**Biochemist:** A phenylalanine, the second of an adjacent pair in a loop, stands out at this site. The target is a 2Fe-2S ferredoxin-type domain-containing protein from Pseudobdellovibrionaceae, and the binder is a nanobody, numbered sequentially rather than by an antibody scheme.

Target: MVSSKRLQIKGFFSALEITAGDNLLDTLNANNVGIYQSCGANGSCTTCRVFILKGLENCSPRTEIEAERADERGFEDNERLACQTQVFGDIEIEIVNLEIE

Starting nanobody: QVQLVESGGGLVQAGGSLTLSCVASGRTSDIFEKGWFRQAPGKEREFVAAILKNGSFRNYADSVKGRFTISRDDAKNTVYLQMNSLKPEETAVYYCAAIEMYSKYPSKDPTDYWGQGTQVTVSS

Predicted complex (target, then binder):
Amino acid sequence: MVSSKRLQIKGFFSALEITAGDNLLDTLNANNVGIYQSCGANGSCTTCRVFILKGLENCSPRTEIEAERADERGFEDNERLACQTQVFGDIEIEIVNLEIE
Amino acid sequence: QVQLVESGGGLVQAGGSLTLSCVASGRTSDIFEKGWFRQAPGKEREFVAAILKNGSFRNYADSVKGRFTISRDDAKNTVYLQMNSLKPEETAVYYCAAIEMYSKYPSKDPTDYWGQGTQVTVSS
Repeated sequence: MVSSKRLQIKGFFSALEITAGDNLLDTLNANNVGIYQSCGANGSCTTCRVFILKGLENCSPRTEIEAERADERGFEDNERLACQTQVFGDIEIEIVNLEIE
Repeated sequence: QVQLVESGGGLVQAGGSLTLSCVASGRTSDIFEKGWFRQAPGKEREFVAAILKNGSFRNYADSVKGRFTISRDDAKNTVYLQMNSLKPEETAVYYCAAIEMYSKYPSKDPTDYWGQGTQVTVSS
């Protein structure tokens, strides 16, 4: 389909494809990018944290539960939980807790 | 400092196969990703394939998917590129590349290293 966008990850030689509207964590998992997600993607922990280095305007707003975690932990404006983020345009991210099996 | 040395290039008939090797030496413990790029005469260097530190993630250029396979042997600090069903347009110098990135040192830009290249020539 024509709605593919670029997902660039810091330290990766090549970008991944993400379909507009797709969840960021689901896309990372589908591509076997090992990101920690200890809470089963429900937003109750912060192990799936990423920094949006470029294209933050292309990300869905924080959900209520993400916003609570952001306040509790003092997240930067560009610091998001991948499990709570949908992507609608090109982005570049840095993964905080990358687990490489 | 990391050094990368490619080998395995050569002349092959279209439809044939080659395996490239890239041996890393020096301080390799912080190498995050290794990959292969290629540059044909008069063209820009292009991405071919990449593999993360422990092999869990592999990515390929669309033009080589299903025909090329990247793999690694950590005991030998070596990454391989198996190239099958080679086409004449894949004639190029193939370069090994590595990215050094420290997971414990936030905000550091990655450092990349490049090998000298190995020539692959695919005749029709």

How does the nanobody meet that ring?

**Structural biologist:** It surrounds target Phe13 with Glu33, Phe37, Phe47, Ala50, Ala97 and Ile99. All structures and binding effects here are computed, and none has been tested experimentally.

**Biochemist:** What does Ser103Arg/Lys108Tyr do in CDR3?

**Structural biologist:** Ser103 has no steady partner, and Lys108 hydrogen-bonds through its backbone to target Lys10. The mutant is predicted to bind more tightly and becomes the running best. Arg103 bonds to the target backbone at Val96 and Leu98 and touches Ile100, while Tyr108 keeps the backbone bond and lies against Lys10, Glu94, Ile95 and Leu98. A broader hold on the target's C-terminal stretch probably helps, though neither replacement can be credited alone.

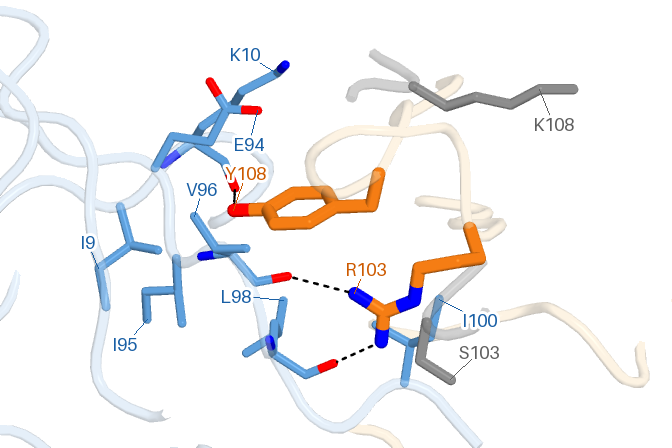
Ser103Arg/Lys108Tyr near target Lys10, Glu94, Val96 and Leu98, with the old binder overlaid on the new pose, old side chains gray, new ones orange and target residues blue. These views use one predicted model apiece and draw its polar contacts as dashes; some don't hold up in repeat predictions, and the text doesn't count them.

**Biochemist:** And Arg103His, where arginine reaches target Val96, Leu98 and Ile100?

**Structural biologist:** Predicted binding is weaker, so arginine stays. Histidine finds no lasting contact, probably because it is too short to reach those backbone carbonyls.

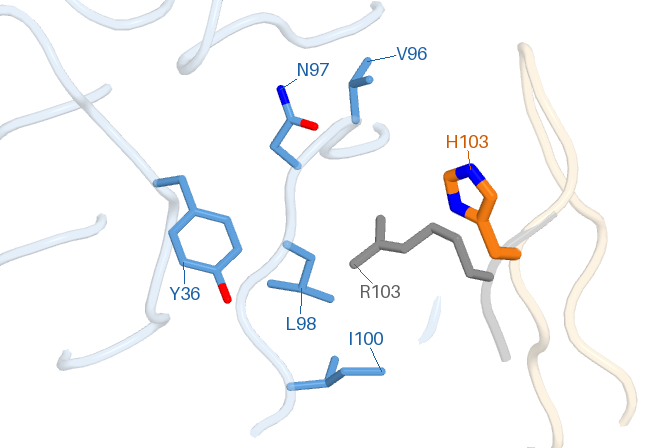
Arg103His beside target Val96, Leu98 and Ile100.

**Biochemist:** What about Glu33Ser/Ala50Met, in CDR1 and CDR2?

**Structural biologist:** Both original residues touch target Phe13, and Glu33 also bonds to its backbone and meets Phe12. This mutant is predicted to bind far worse, with no reliable pose. Serine may lose the bond, or methionine may crowd the ring.

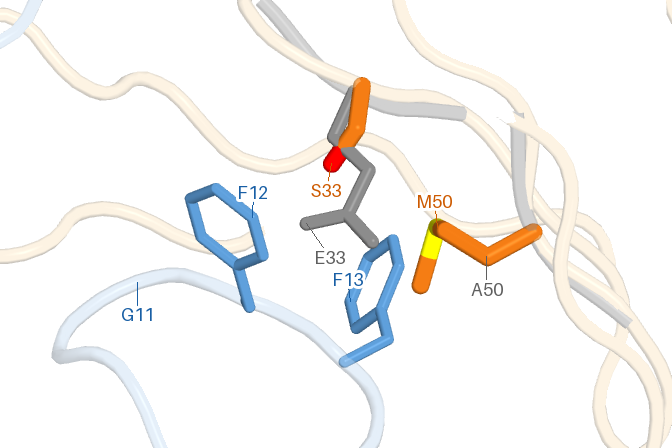
Glu33Ser/Ala50Met laid onto the earlier pose, by target Gly11, Phe12 and Phe13.

**Biochemist:** Gly35 in CDR1 only grazes target Phe13. How does Gly35Pro fare?

**Structural biologist:** It is predicted to bind far more weakly, and no convincing complex emerges. Proline adds bulk and removes a backbone NH, which could distort the strand beneath the Phe13 pocket.

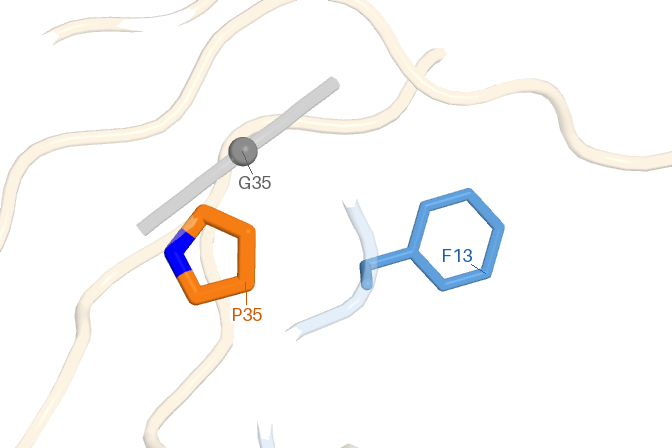
Gly35Pro beside target Phe13.

**Biochemist:** What happens with Phe32Tyr/Phe57Tyr/Pro106Tyr, one in each CDR?

**Structural biologist:** Phe32 rests against target Phe12, Leu98 and Ile100, Phe57 against target Phe12, Leu16 and Asn31, and Pro106 against target Phe51. The combination is predicted to bind worse. Tyr32 and Tyr57 keep those partners, while Tyr106 leaves Phe51 and only brushes Val96. That loss, or hydroxyls in greasy surroundings, could be responsible.

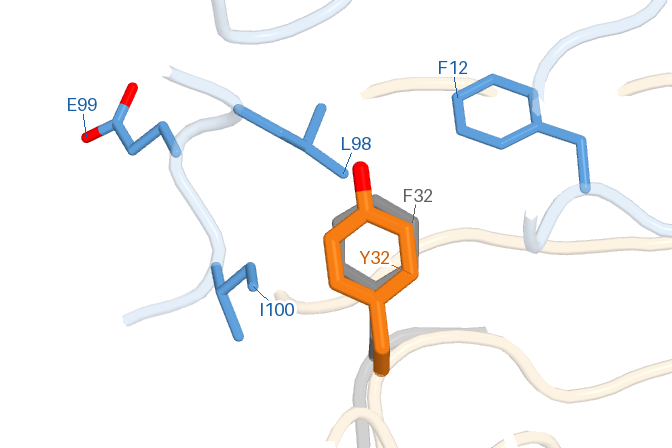
Phe32Tyr among target Phe12, Leu98 and Ile100.

**Biochemist:** And Phe32Arg/Ala97Tyr/Tyr108Asp?

**Structural biologist:** Phe32 occupies that same hydrophobic patch, Ala97 in CDR3 touches target Phe13, and Tyr108 spans target Lys10, Glu94, Ile95 and Leu98. Binding is predicted to be far worse, without a trustworthy pose. Charges replacing aromatic rings and a crowded Phe13 pocket are both plausible causes.

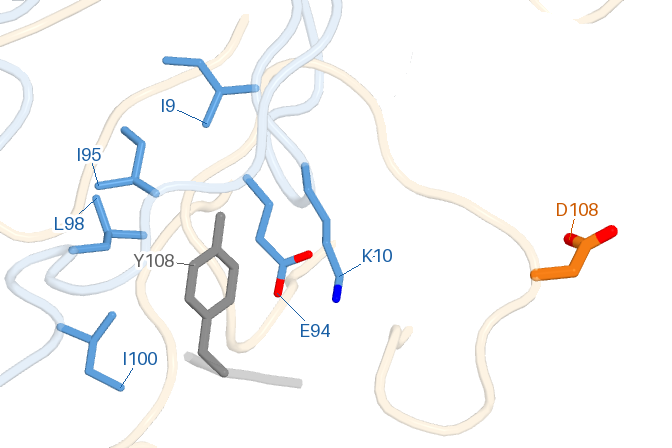
Tyr108Asp laid onto the earlier pose, near target Lys10, Glu94, Ile95 and Leu98.

**Biochemist:** What does Phe32Leu alone do at the patch of target Phe12, Leu98 and Ile100?

**Structural biologist:** It is predicted to bind more weakly. Leucine just skims Ile100, and the nanobody's Met101 loses target Leu98 and Ile100. Hydrophobicity alone seems insufficient without the ring's reach.

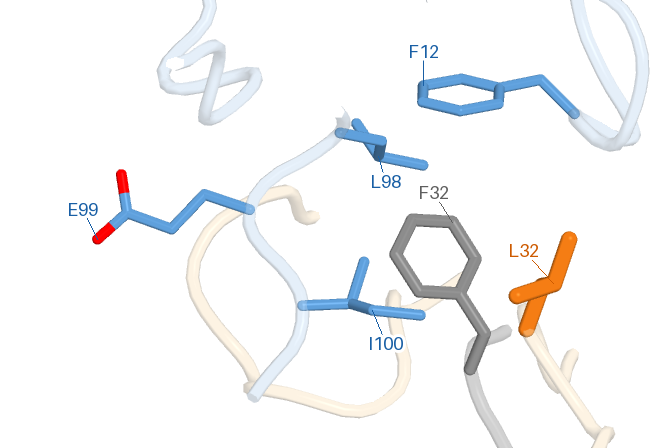
Phe32Leu near target Phe12, Leu98 and Ile100.

**Biochemist:** How about Phe57Gln/Ile99Leu/Pro106Val?

**Structural biologist:** Phe57 covers target Phe12, Leu16 and Asn31, Ile99 in CDR3 meets target Phe13, and Pro106 meets target Phe51. The mutant is predicted to bind far worse. The pose shifts: Gln57 bonds to the backbone of target Ala15, Leu99 touches Phe12 and Phe13, and Val106 grazes Asn97. The nanobody's Phe32 loses Leu98 and Ile100, suggesting a disrupted hydrophobic fit.

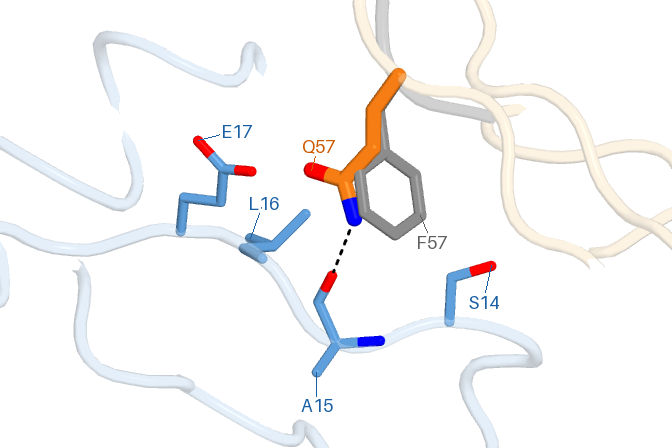
Phe57Gln near target Ser14, Ala15, Leu16 and Glu17, with the old binder laid onto the new pose.

**Biochemist:** Glu33 touches target Phe12 and Phe13 and bonds to the latter's backbone. What about Glu33Gln?

**Structural biologist:** This one is predicted to bind better and becomes the running best. Glutamine keeps those contacts and adds a bond to the backbone of target Gly11. Its amide can donate hydrogen bonds as well as accept them, and probably avoids the cost of burying a charge beside aromatic rings.

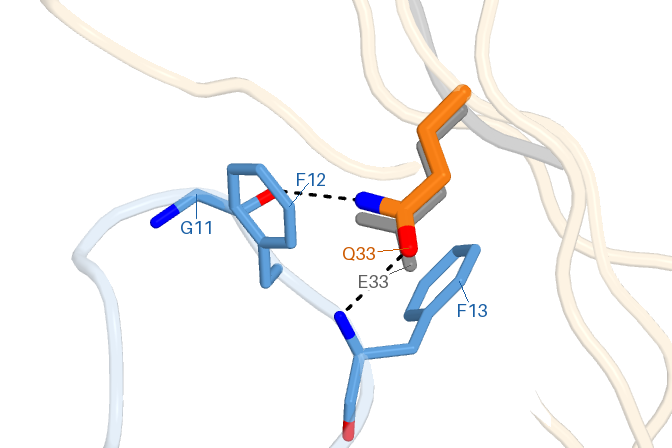
Glu33Gln beside target Gly11, Phe12 and Phe13.

**Biochemist:** And Met101Leu/Pro110Val in CDR3?

**Structural biologist:** Met101 contacts target Gly11 and Ile100, and Pro110 contacts target Lys10 and Gly11. The pair is predicted to bind more weakly. Val110 keeps proline's partners, but Leu101 retains only Ile100, so methionine's flexible length may matter.

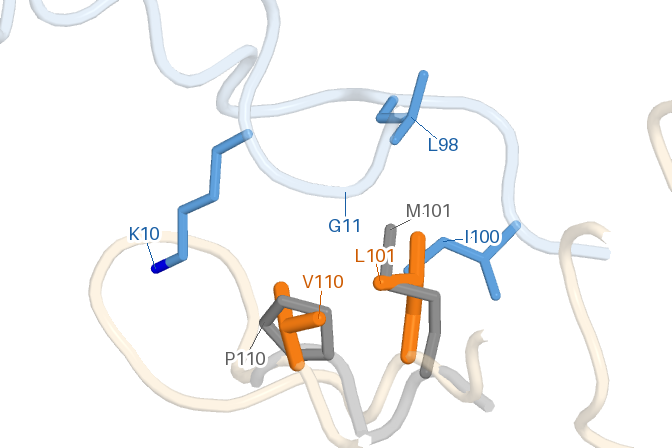
Met101Leu/Pro110Val near target Lys10, Gly11, Leu98 and Ile100.

**Biochemist:** What comes of Phe32Tyr/Pro106Asp/Pro110Val?

**Structural biologist:** Phe32 and Pro110 have the partners already described, while Pro106 now only brushes target Arg49 and Val96. Predicted binding is far worse. Asp106 forms a salt bridge with Arg49 and Val110 keeps its neighbors, but Tyr32 loses target Leu98. The hydroxyl is again a suspect, though it is not isolated.

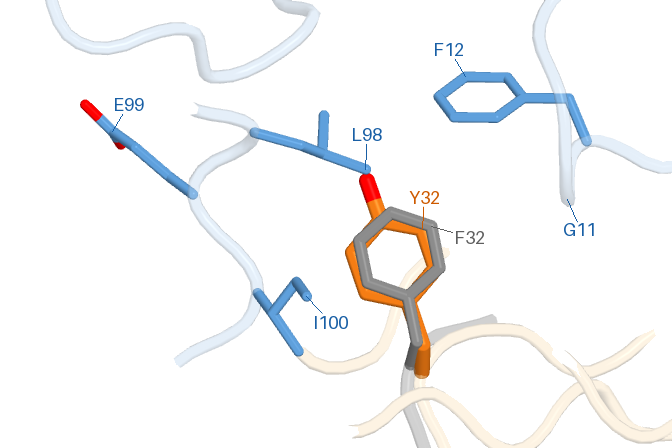
Phe32Tyr beside target Gly11, Phe12, Leu98 and Ile100.

**Biochemist:** And Pro106Asp by itself, from that light contact with target Arg49 and Val96?

**Structural biologist:** It is predicted to bind about as well, and the running best keeps proline. Aspartate just grazes target Phe51 and Glu94, with no salt bridge. The previous drop therefore probably involves the other replacements.

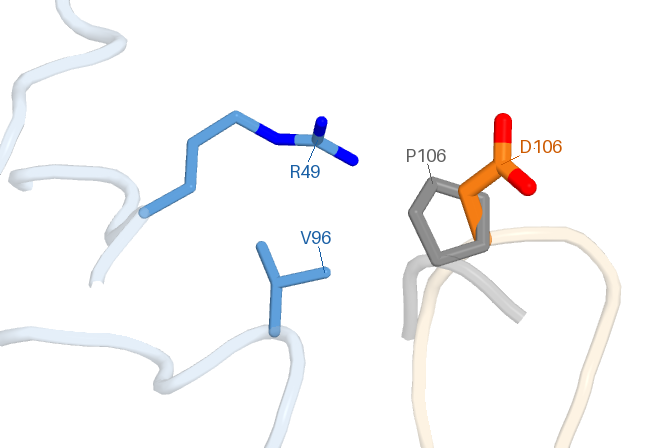
Pro106Asp near target Arg49 and Val96.

**Biochemist:** How does Ile99Leu/Ser107Tyr fare in CDR3?

**Structural biologist:** Ile99 sits against target Phe13, and Ser107 hydrogen-bonds to target Lys10 and Glu94. The mutant is predicted to bind far more weakly and cannot be placed reliably. Altered branching beside Phe13 or the loss of serine's bonds might explain it.

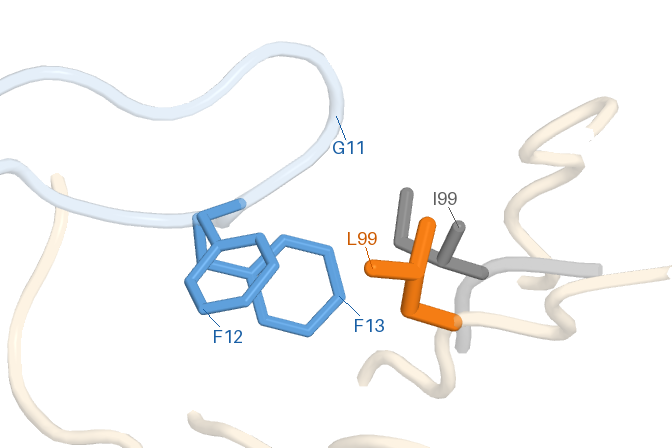
Ile99Leu beside target Gly11, Phe12 and Phe13.

**Biochemist:** What about Leu52Ile/Ser56Leu/Pro110Val?

**Structural biologist:** In CDR2, Leu52 touches target Phe12, and Ser56 touches target Asn32 and bonds to it through its own backbone. Pro110 lies against target Lys10 and Gly11. The mutant is predicted to bind more tightly, so all three replacements enter the running best. Ile52 reaches target Val33 as well as Phe12, Leu56 rests on Asn32 without the bond, and Val110 only skims Gly11. Better hydrophobic packing by CDR2 is plausible, but the contributions cannot be separated.

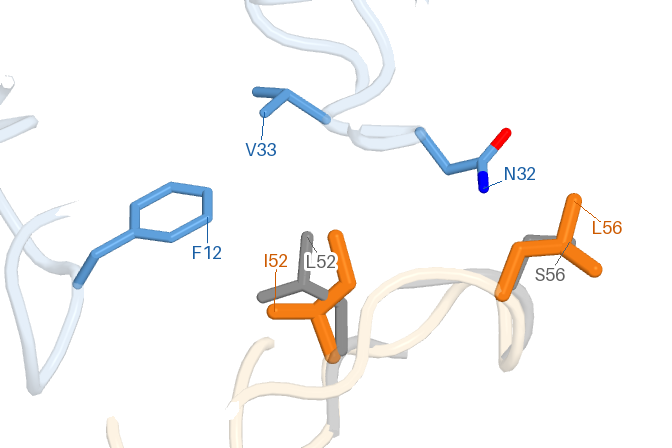
Leu52Ile/Ser56Leu near target Phe12, Asn32 and Val33.

**Biochemist:** And Ile52Leu/Ile99Pro?

**Structural biologist:** Ile52 meets target Phe12 and Val33, and Ile99 meets target Phe13. Binding is predicted to be far worse. The partners are unchanged, so contacts do not explain it. Since earlier running bests carry Leu52, I suspect proline's effect on the CDR3 backbone.

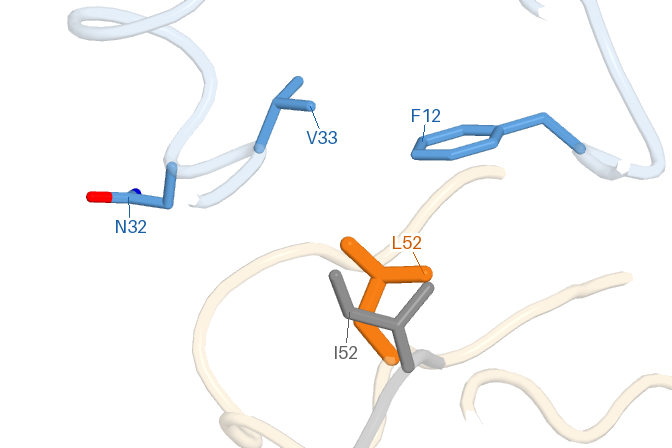
Ile52Leu near target Phe12, Asn32 and Val33.

**Biochemist:** Tyr108 bonds to target Lys10 and lies across it, Glu94, Ile95 and Leu98. What does Tyr108Gln do?

**Structural biologist:** It is predicted to bind worse. Glutamine hydrogen-bonds with target Lys10, Glu94, Ile95 and Val96, but keeps close packing only with Glu94. The added polar bonds apparently cannot replace the ring's broad surface.

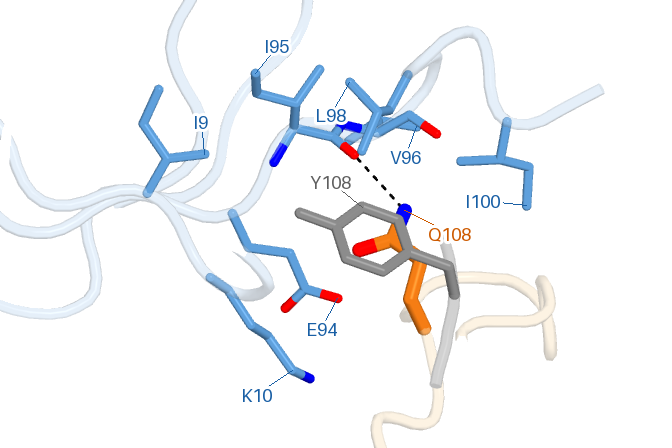
Tyr108Gln among target Lys10, Glu94, Ile95, Val96 and Leu98.

**Biochemist:** And Gln33Leu, where glutamine bonds to the target backbone at Gly11 and Phe13?

**Structural biologist:** Far weaker binding is predicted, with no dependable pose. Leucine is similar in size but its side chain cannot hydrogen-bond, which suggests that this position needs polar atoms despite its aromatic neighbors.

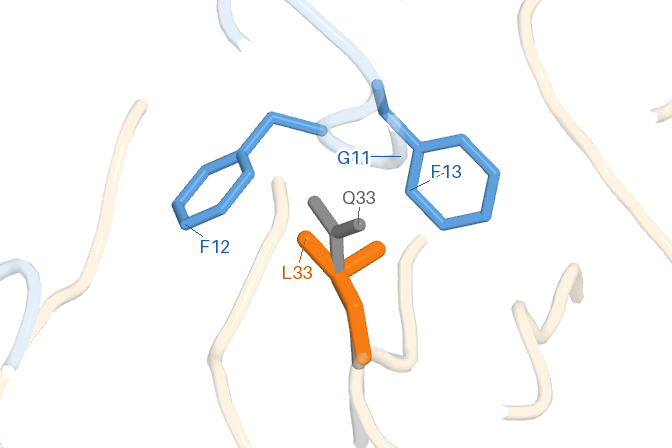
Gln33Leu laid onto the earlier pose, by target Gly11, Phe12 and Phe13.

**Biochemist:** Ser107 now bonds to target Glu94 and touches it and Val96. What about Ser107Tyr alone?

**Structural biologist:** Predicted binding is essentially unchanged, and serine stays. Tyrosine leans on target Phe51 and Glu94, perhaps offsetting the lost bond. That points to Ile99Leu as the problem in the earlier pair, although the background differs.

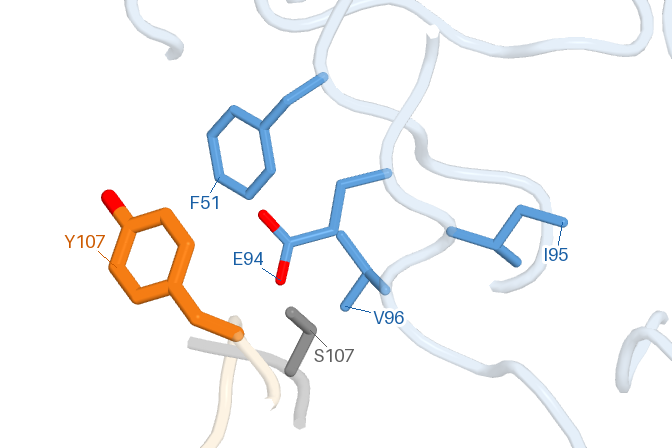
Ser107Tyr near target Phe51, Glu94 and Val96.

**Biochemist:** What happens with Leu56Val/Tyr102Asp/Val110Thr?

**Structural biologist:** Leu56 rests on target Asn32, while in CDR3 Tyr102 brushes target Ile100 and Val110 brushes target Gly11. The mutant is predicted to bind more weakly. Val56 keeps Asn32, Asp102 has no stable partner, and Thr110 grazes Lys10 and Gly11. These changes explain little, though aspartate may be unwelcome near the target's acidic tail.

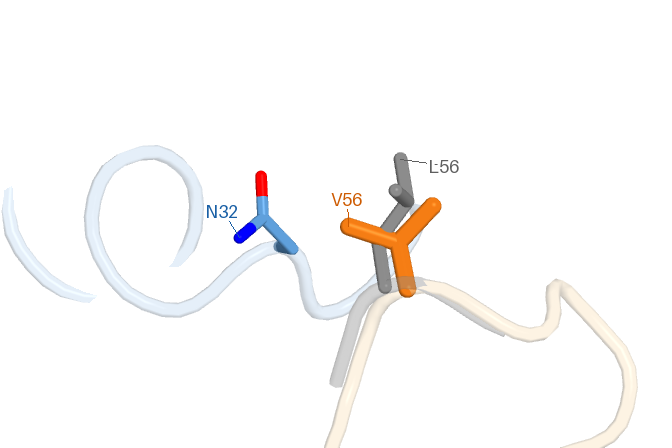
Leu56Val beside target Asn32.

**Biochemist:** Which design is best overall?

**Structural biologist:** The one carrying Glu33Gln/Leu52Ile/Ser56Leu/Ser103Arg/Lys108Tyr/Pro110Val. It is predicted to bind far better than the starting nanobody, with a confidently modeled interface.

Its sequence: QVQLVESGGGLVQAGGSLTLSCVASGRTSDIFQKGWFRQAPGKEREFVAAIIKNGLFRNYADSVKGRFTISRDDAKNTVYLQMNSLKPEETAVYYCAAIEMYRKYPSYDVTDYWGQGTQVTVSS

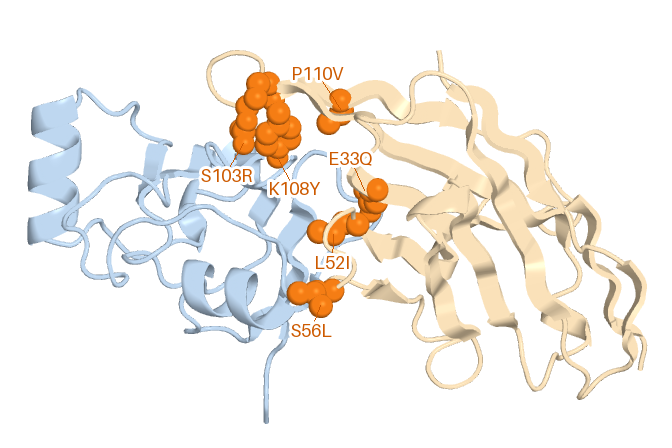
The whole final complex, with the target pale blue, the nanobody pale orange and side chains that differ from the start as orange spheres.

**Biochemist:** So what does this target want from a binder?

**Structural biologist:** The predictions favor a snug pocket for target Phe13, built from the nanobody's framework Phe37 and Phe47, branched Ile99 and small residues at 35, 50 and 97, with the neutral amide of Gln33 bonding to the target loop's backbone. Around target Phe12 they favor phenylalanines at nanobody positions 32 and 57 and an aliphatic residue at 52. The target's C-terminal stretch suits a long hydrogen-bond donor at nanobody position 103, an aromatic ring at 108 and perhaps a flexible methionine at 101.

Nanobody positions 106 and 107 tolerate some change. The predictions argue against proline at 35, leucine at 32 or 33, histidine at 103 and giving up the ring at 108. Less directly, they warn against replacing Ile99, making position 32 more polar, or adding bulk to the pocket that holds target Phe13.